Mutations in a helical minibinder against ribose-5-phosphate isomerase B

The binder covers a mostly helical surface of ribose-5-phosphate isomerase B, where exposed hydrophobic side chains lie beside histidines and residues of both charges. All structures and binding outcomes described here come from computer modelling, and none has been measured.

Target sequence: MKIAMACDHGGFHLKEHIKKYLEDKGIEVVDHGTYSEDSVDYPDYAAKLCEDITSGASGAQKGILICGTGIGISIAANKCKGIRAALCGDVFSAKMSREHNNANVLCMGERVLGVGLAEMITDAWLETEFAGGRHERRVNKIMDLEAK

Starting binder sequence: QLSPREIIEELIREEMEDYRAENEEIYEKYANKLFKDAEQFAKNIPPGQRRSYFRFMVRFYRDELIEDLEEEEEERRRRQ

The binder has 80 residues, so every higher residue number below belongs to the target. At the start, binder helix 2 meets target V91, F92, K95, E99 and M120, while helix 3 runs from D90 across F92, M96 and H100 to R134, H135 and R138. Each mutant is made from the running best, initially the starting design, and compared with it.

The predicted outcome of Y30W+E64R is a loss of binding. Binder Y30 only grazes target R134, whereas E64, on helix 3, forms a salt bridge with it, hydrogen-bonds to its backbone and to H135, and rests against H100. The mutant cannot be placed reliably. An arginine facing R134 probably brings repulsion, although the larger tryptophan may also contribute.

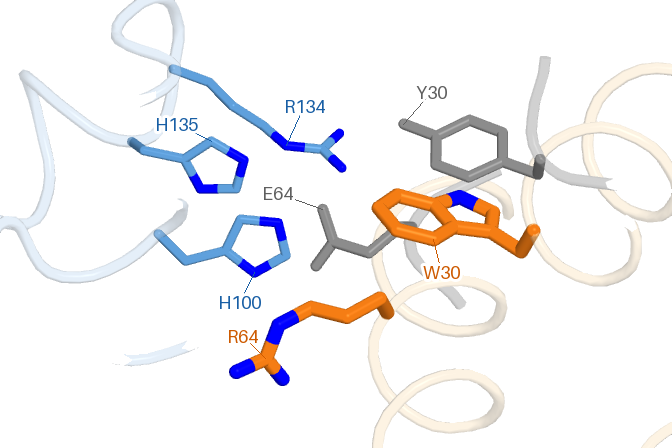
Y30W+E64R near target H100, R134 and H135, with old side chains in gray, new ones in orange and target residues in blue. In every panel, a dashed line is a polar contact in that particular model; the text follows the consensus of the predictions, so the two can differ.

The K33I+D68L mutant is scored against the running best, and its predicted binding is judged worse. Binder K33 pairs with target E99, and D68 with R134. Neither hydrophobic replacement can form a salt bridge, a plausible cause of the loss, but the model finds no dependable arrangement of the complex.

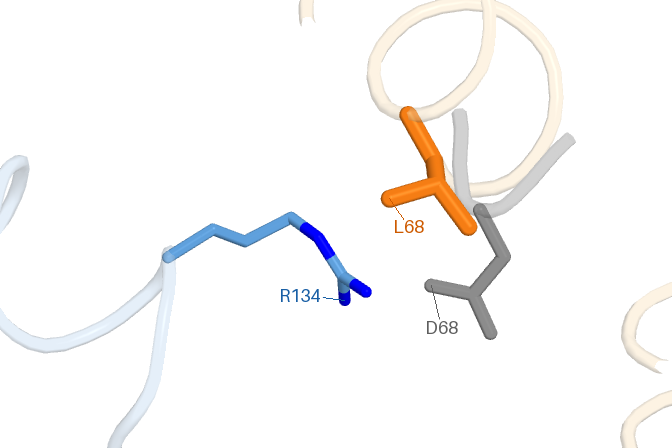
D68L beside target R134.

The binder bearing F56Y+F60V outperforms the running best by a wide margin in the prediction. On helix 3, Y56 keeps the phenylalanine's contact with target F92, and its hydroxyl allows a hydrogen bond to S93. The smaller V60 still touches F92 and M96 but no longer reaches H100. Binder Y53 now lies against D90 and F92 and hydrogen-bonds to the F92 backbone, which suggests that the helix seats more closely. The two mutations share the credit, and both are carried forward.

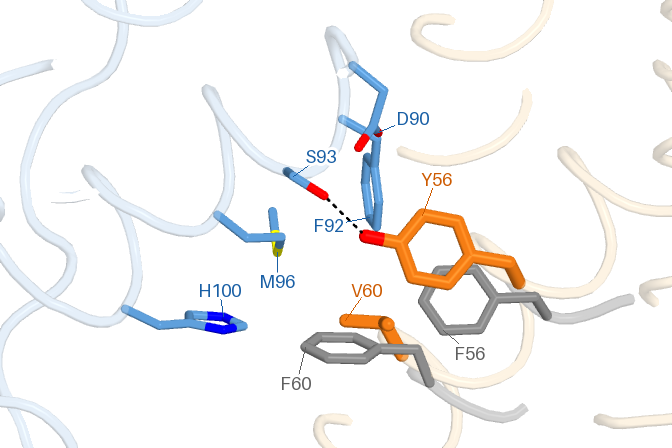
F56Y+F60V among target D90, F92, S93, M96 and H100.

K43P brings no real change in predicted binding. Neither lysine nor proline at this helix 2 position makes a lasting contact with the target, which may explain the indifference. K43 stays.

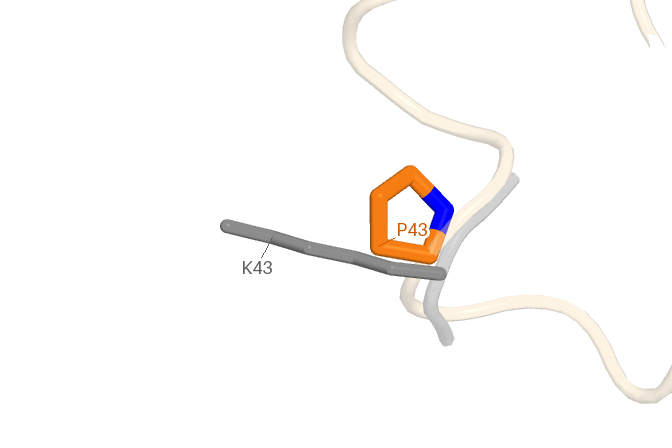
K43P, with no target residue near enough to be drawn.

The F41V mutant is judged worse in computed binding. On helix 2, the F41 ring lies against target V91 and F92, while valine reaches only V91. Binder Q40 and N44 pick up contacts, but Y56 loses its bond to S93 and V60 leaves M96. The short side chain appears to underfill this hydrophobic patch and unsettle helix 3.

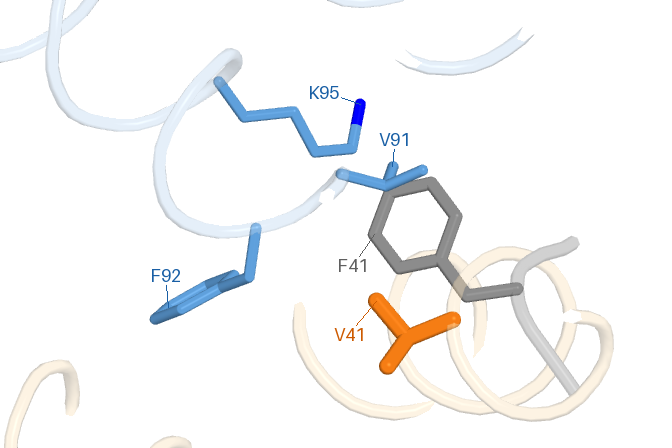
F41V beside target V91, F92 and K95.

The binder bearing N44A is predicted to outperform the running best by far. Asparagine at this helix 2 position touches target M120, and alanine touches both M120 and V91. Binder F41 also gains K95 and A124, and K43 reaches M120. Exchanging a polar amide for a methyl group probably lets the helix settle closer to this nonpolar surface. N44A is kept.

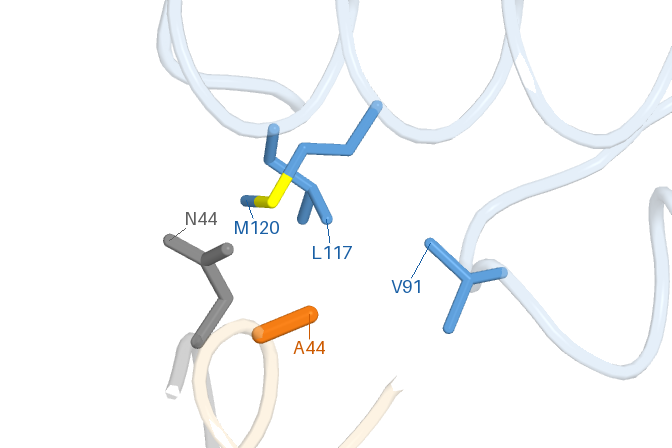
N44A near target V91, L117 and M120.

The computed outcome of F41W+E64Q is a large loss of binding. The mutant has no trustworthy modelled position, so its contacts are unknown. Tryptophan may be too bulky for the space F41 fills among target V91, F92, K95 and A124, and glutamine lacks the charge that pairs with R134. Either could be responsible.

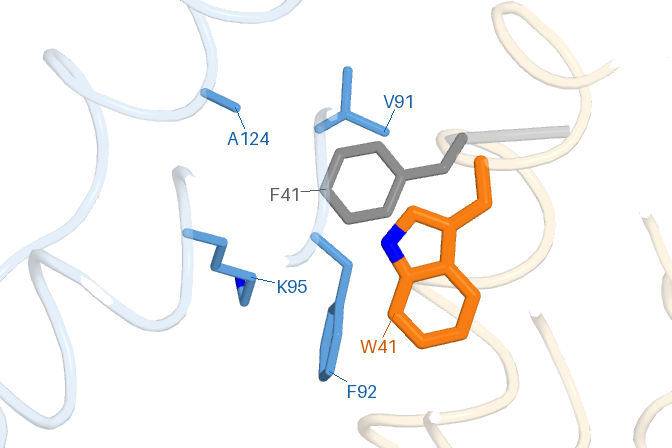
F41W, laid onto the earlier design's pose, with target V91, F92, K95 and A124.

Scored against the running best, K43N+Y56L has far worse predicted binding. N43 hardly reaches target M120, which the lysine touches. L56 keeps neither the tyrosine's contact with F92 nor its hydrogen bond to S93, and binder V60 loses M96. Position 56 is the likelier cause, since its anchoring disappears, but it is not tested alone.

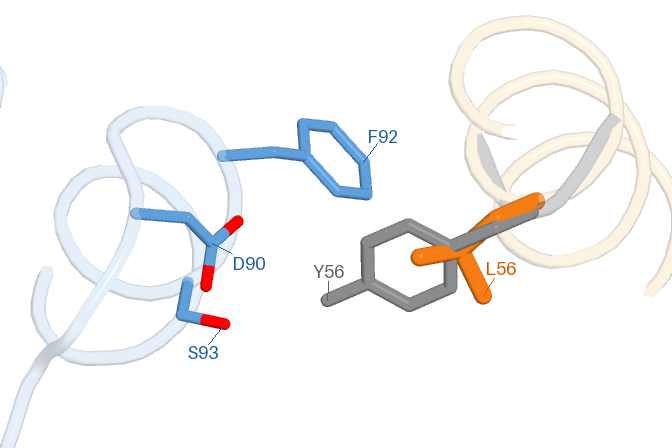
Y56L near target D90, F92 and S93.

The binder bearing F41L+E67S falls far short of the running best in the model. L41 holds target V91 and F92 but gives up K95 and A124, and binder K43, A44 and Y53 also shed contacts. On helix 3, S67 still touches R134 but cannot replace the glutamate's salt bridges to R134 and R138. Both packing and charge pairing may suffer.

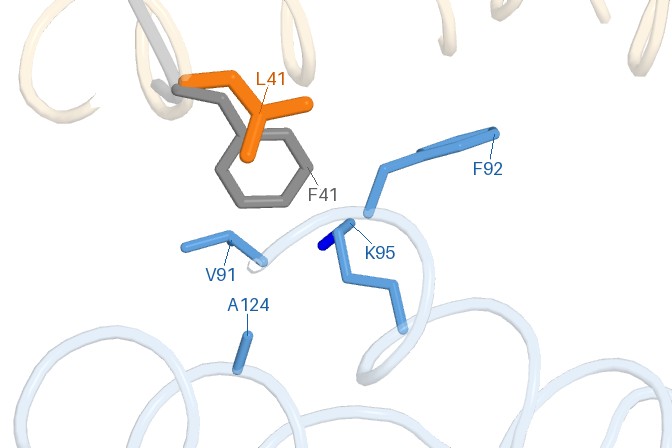
F41L among target V91, F92, K95 and A124.

The predicted outcome of E64D is essentially unchanged binding. The shorter acid keeps the salt bridge and backbone hydrogen bond to target R134. It hydrogen-bonds to H100 in place of H135 and comes close to the like charge of E99. The preserved link to R134 seems sufficient, and E64 is retained.

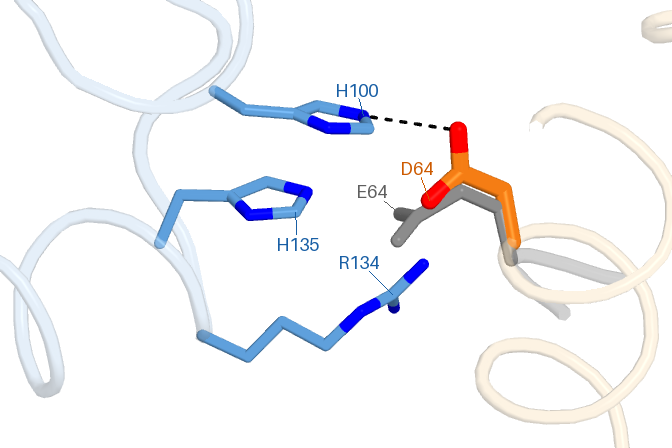
E64D among target H100, R134 and H135.

The D37N+Q40H mutant is judged far worse in predicted binding. On helix 2, N37 still lies against target K95 but lacks the aspartate's salt bridge. H40 only brushes E127, to which Q40 hydrogen-bonds in the running best. A new bond from binder Y61 to E99 apparently cannot offset these losses, whose separate costs are unknown.

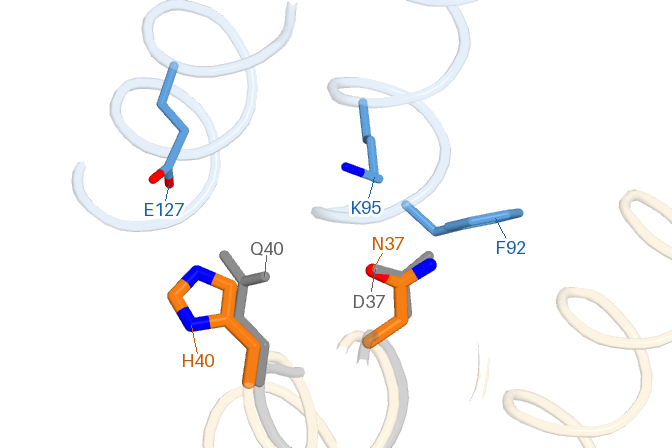
D37N+Q40H near target F92, K95 and E127.

The binder bearing Y56V+E64N is computed to underperform the running best badly. V56 loses hold of target F92 and S93. N64 hydrogen-bonds to R134 and H135, but the salt bridge and the H100 contact are gone. Binder F41 also leaves A124, and V60 leaves M96, suggesting that the disturbance spreads to both helices.

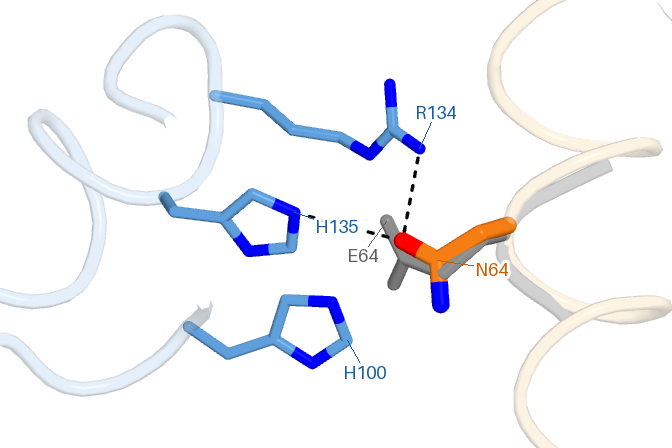
E64N among target H100, R134 and H135.

F41L+E67N leads to a large predicted loss of binding. Leucine again misses target K95 and A124, while binder K43 and A44 lose M120 and V60 loses M96. The neutral N67 touches R134 without the salt bridges to it and to R138. Because F41L accompanies both this mutation and E67S, the value of that charge is unresolved.

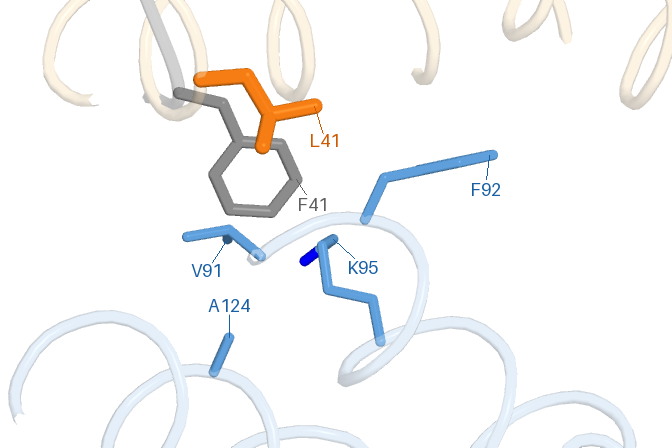
F41L with target V91, F92, K95 and A124.

Computed binding of the A44G+Y56M mutant is judged far worse. Glycine lacks the methyl group that meets target V91 and M120, only skims L117 and M120, and generally makes helices less stable. M56 keeps contact with F92 but loses the bond to S93. Binder F41 and V60 lose A124 and M96, respectively, and either mutation could be the cause.

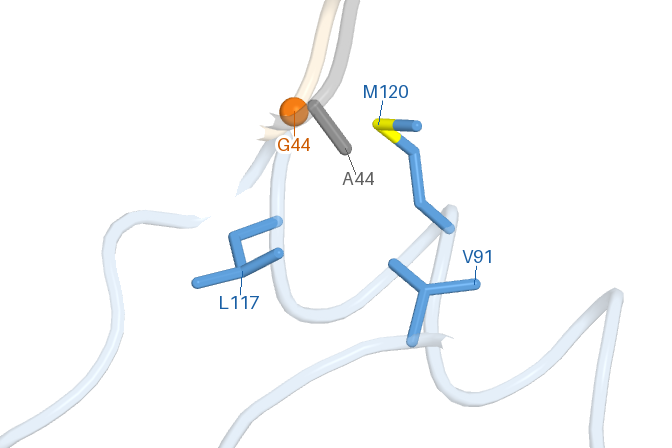
A44G near target V91, L117 and M120.

The binder bearing E64Q+D68Q trails the running best by a wide predicted margin. Q64 still touches target H100 and hydrogen-bonds to R134 and H135, but loses the salt bridge and backbone bond. Q68 scarcely reaches R134, and binder V60 loses M96. Set beside the tolerated E64D, this suggests that neutral amides are poor substitutes for acids around R134.

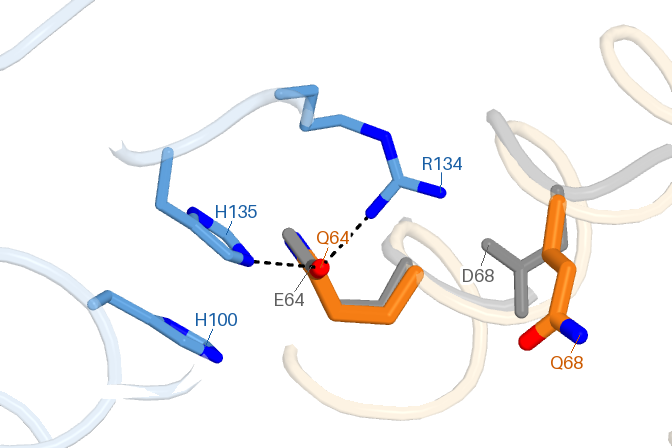
E64Q+D68Q among target H100, R134 and H135.

The modelled outcome of F41L alone is a large loss of binding. Leucine keeps target V91 and F92 but not K95 or A124. Binder K43 loses M120, and A44 loses both V91 and M120, so the phenyl ring appears to support the seating of helix 2. This mutation could by itself account for the losses of both earlier F41L mutants.

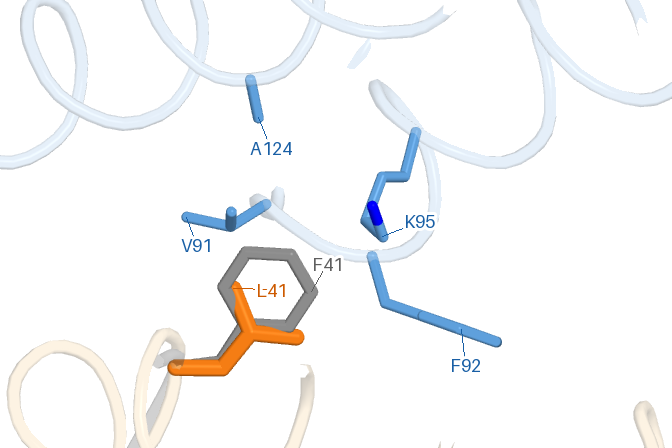
F41L alone beside target V91, F92, K95 and A124.

The K43P+I45V mutant is judged better in predicted binding. P43 has only a marginal contact with target M120, and position 45, in the loop after helix 2, makes no lasting contact as isoleucine or valine. Binder Y53 gains V91, but the contacts do not clearly explain the improvement. K43P was neutral before N44A was present, so the gain may come from I45V or from the combination. Both mutations are carried forward.

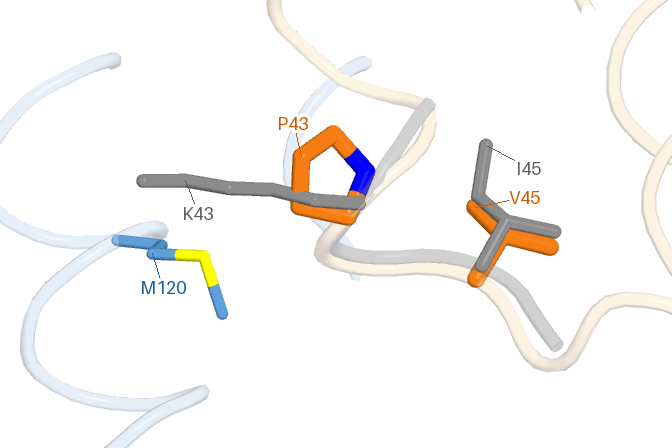
K43P+I45V near target M120.

The binder bearing M57R+E67D is predicted to underperform the running best severely, and the model cannot settle on a placement. M57, on helix 3, lies against target F92, where a charged arginine is probably unwelcome. Aspartate keeps the charge of E67 but may be too short to span R134 and R138. The effects cannot be separated.

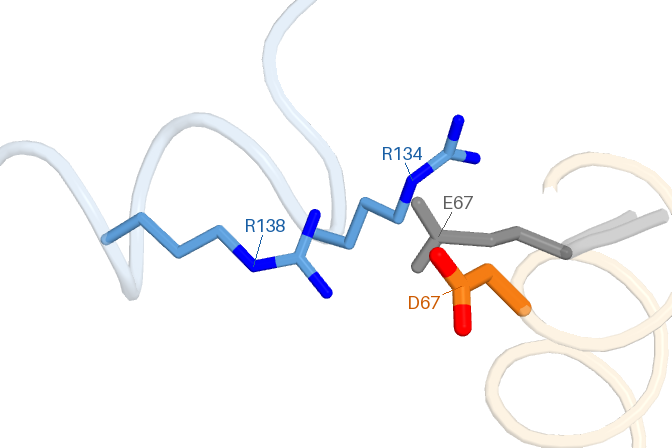
E67D near target R134 and R138.

The predicted outcome of M57P+E64D is a large loss of binding. P57 still touches target F92, and D64 keeps its links to R134 while bonding to H100 in place of H135. However, binder F41 loses A124, and A44 and Y53 lose V91. Since E64D was neutral in an earlier design, distortion of helix 3 by proline is the likelier cause.

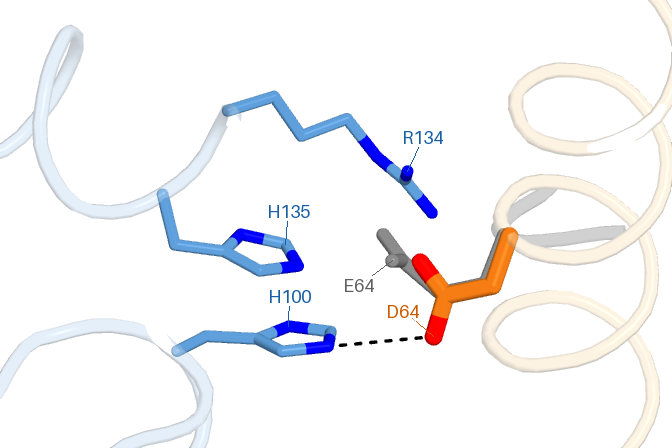
E64D with target H100, R134 and H135.

The overall best design carries K43P+N44A+I45V+F56Y+F60V. Its interface is modelled with confidence, and its predicted binding is far better than that of the starting design.

Final binder sequence: QLSPREIIEELIREEMEDYRAENEEIYEKYANKLFKDAEQFAPAVPPGQRRSYFRYMVRVYRDELIEDLEEEEEERRRRQ

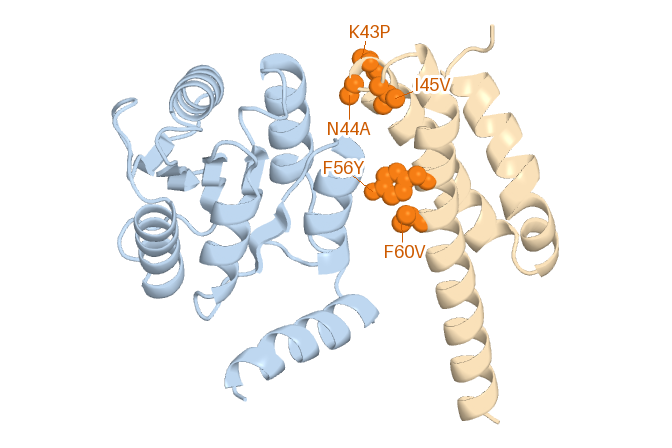
The final complex, with the target in pale blue, the binder in pale orange and side chains that differ from the start as orange spheres.

The predictions favor a closely fitted hydrophobic core around target V91 and F92. Binder position 41 does best with phenylalanine, as valine and leucine both lower predicted binding, and position 44 with alanine against V91 and M120. On helix 3, the favored pairing is tyrosine at 56, bonded to S93, with a small valine at 60. Y53, M57 and Y61 complete the enclosure of F92. Proline at 43 with valine at 45 helps for reasons that remain unclear.

Around this core, the predictions favor complementary charges: binder K33 opposite target E99, D37 opposite K95, and acids at 64, 67, 68 and 71 facing R134, with E67 also reaching R138. Q40 adds a hydrogen bond to E127. Most of this evidence comes from paired mutations, and position 71 is untested. The changes to avoid, on these predictions, are shrinking F41, replacing Y56 with an aliphatic residue, neutralizing or reversing the charges, and placing proline or arginine at 57.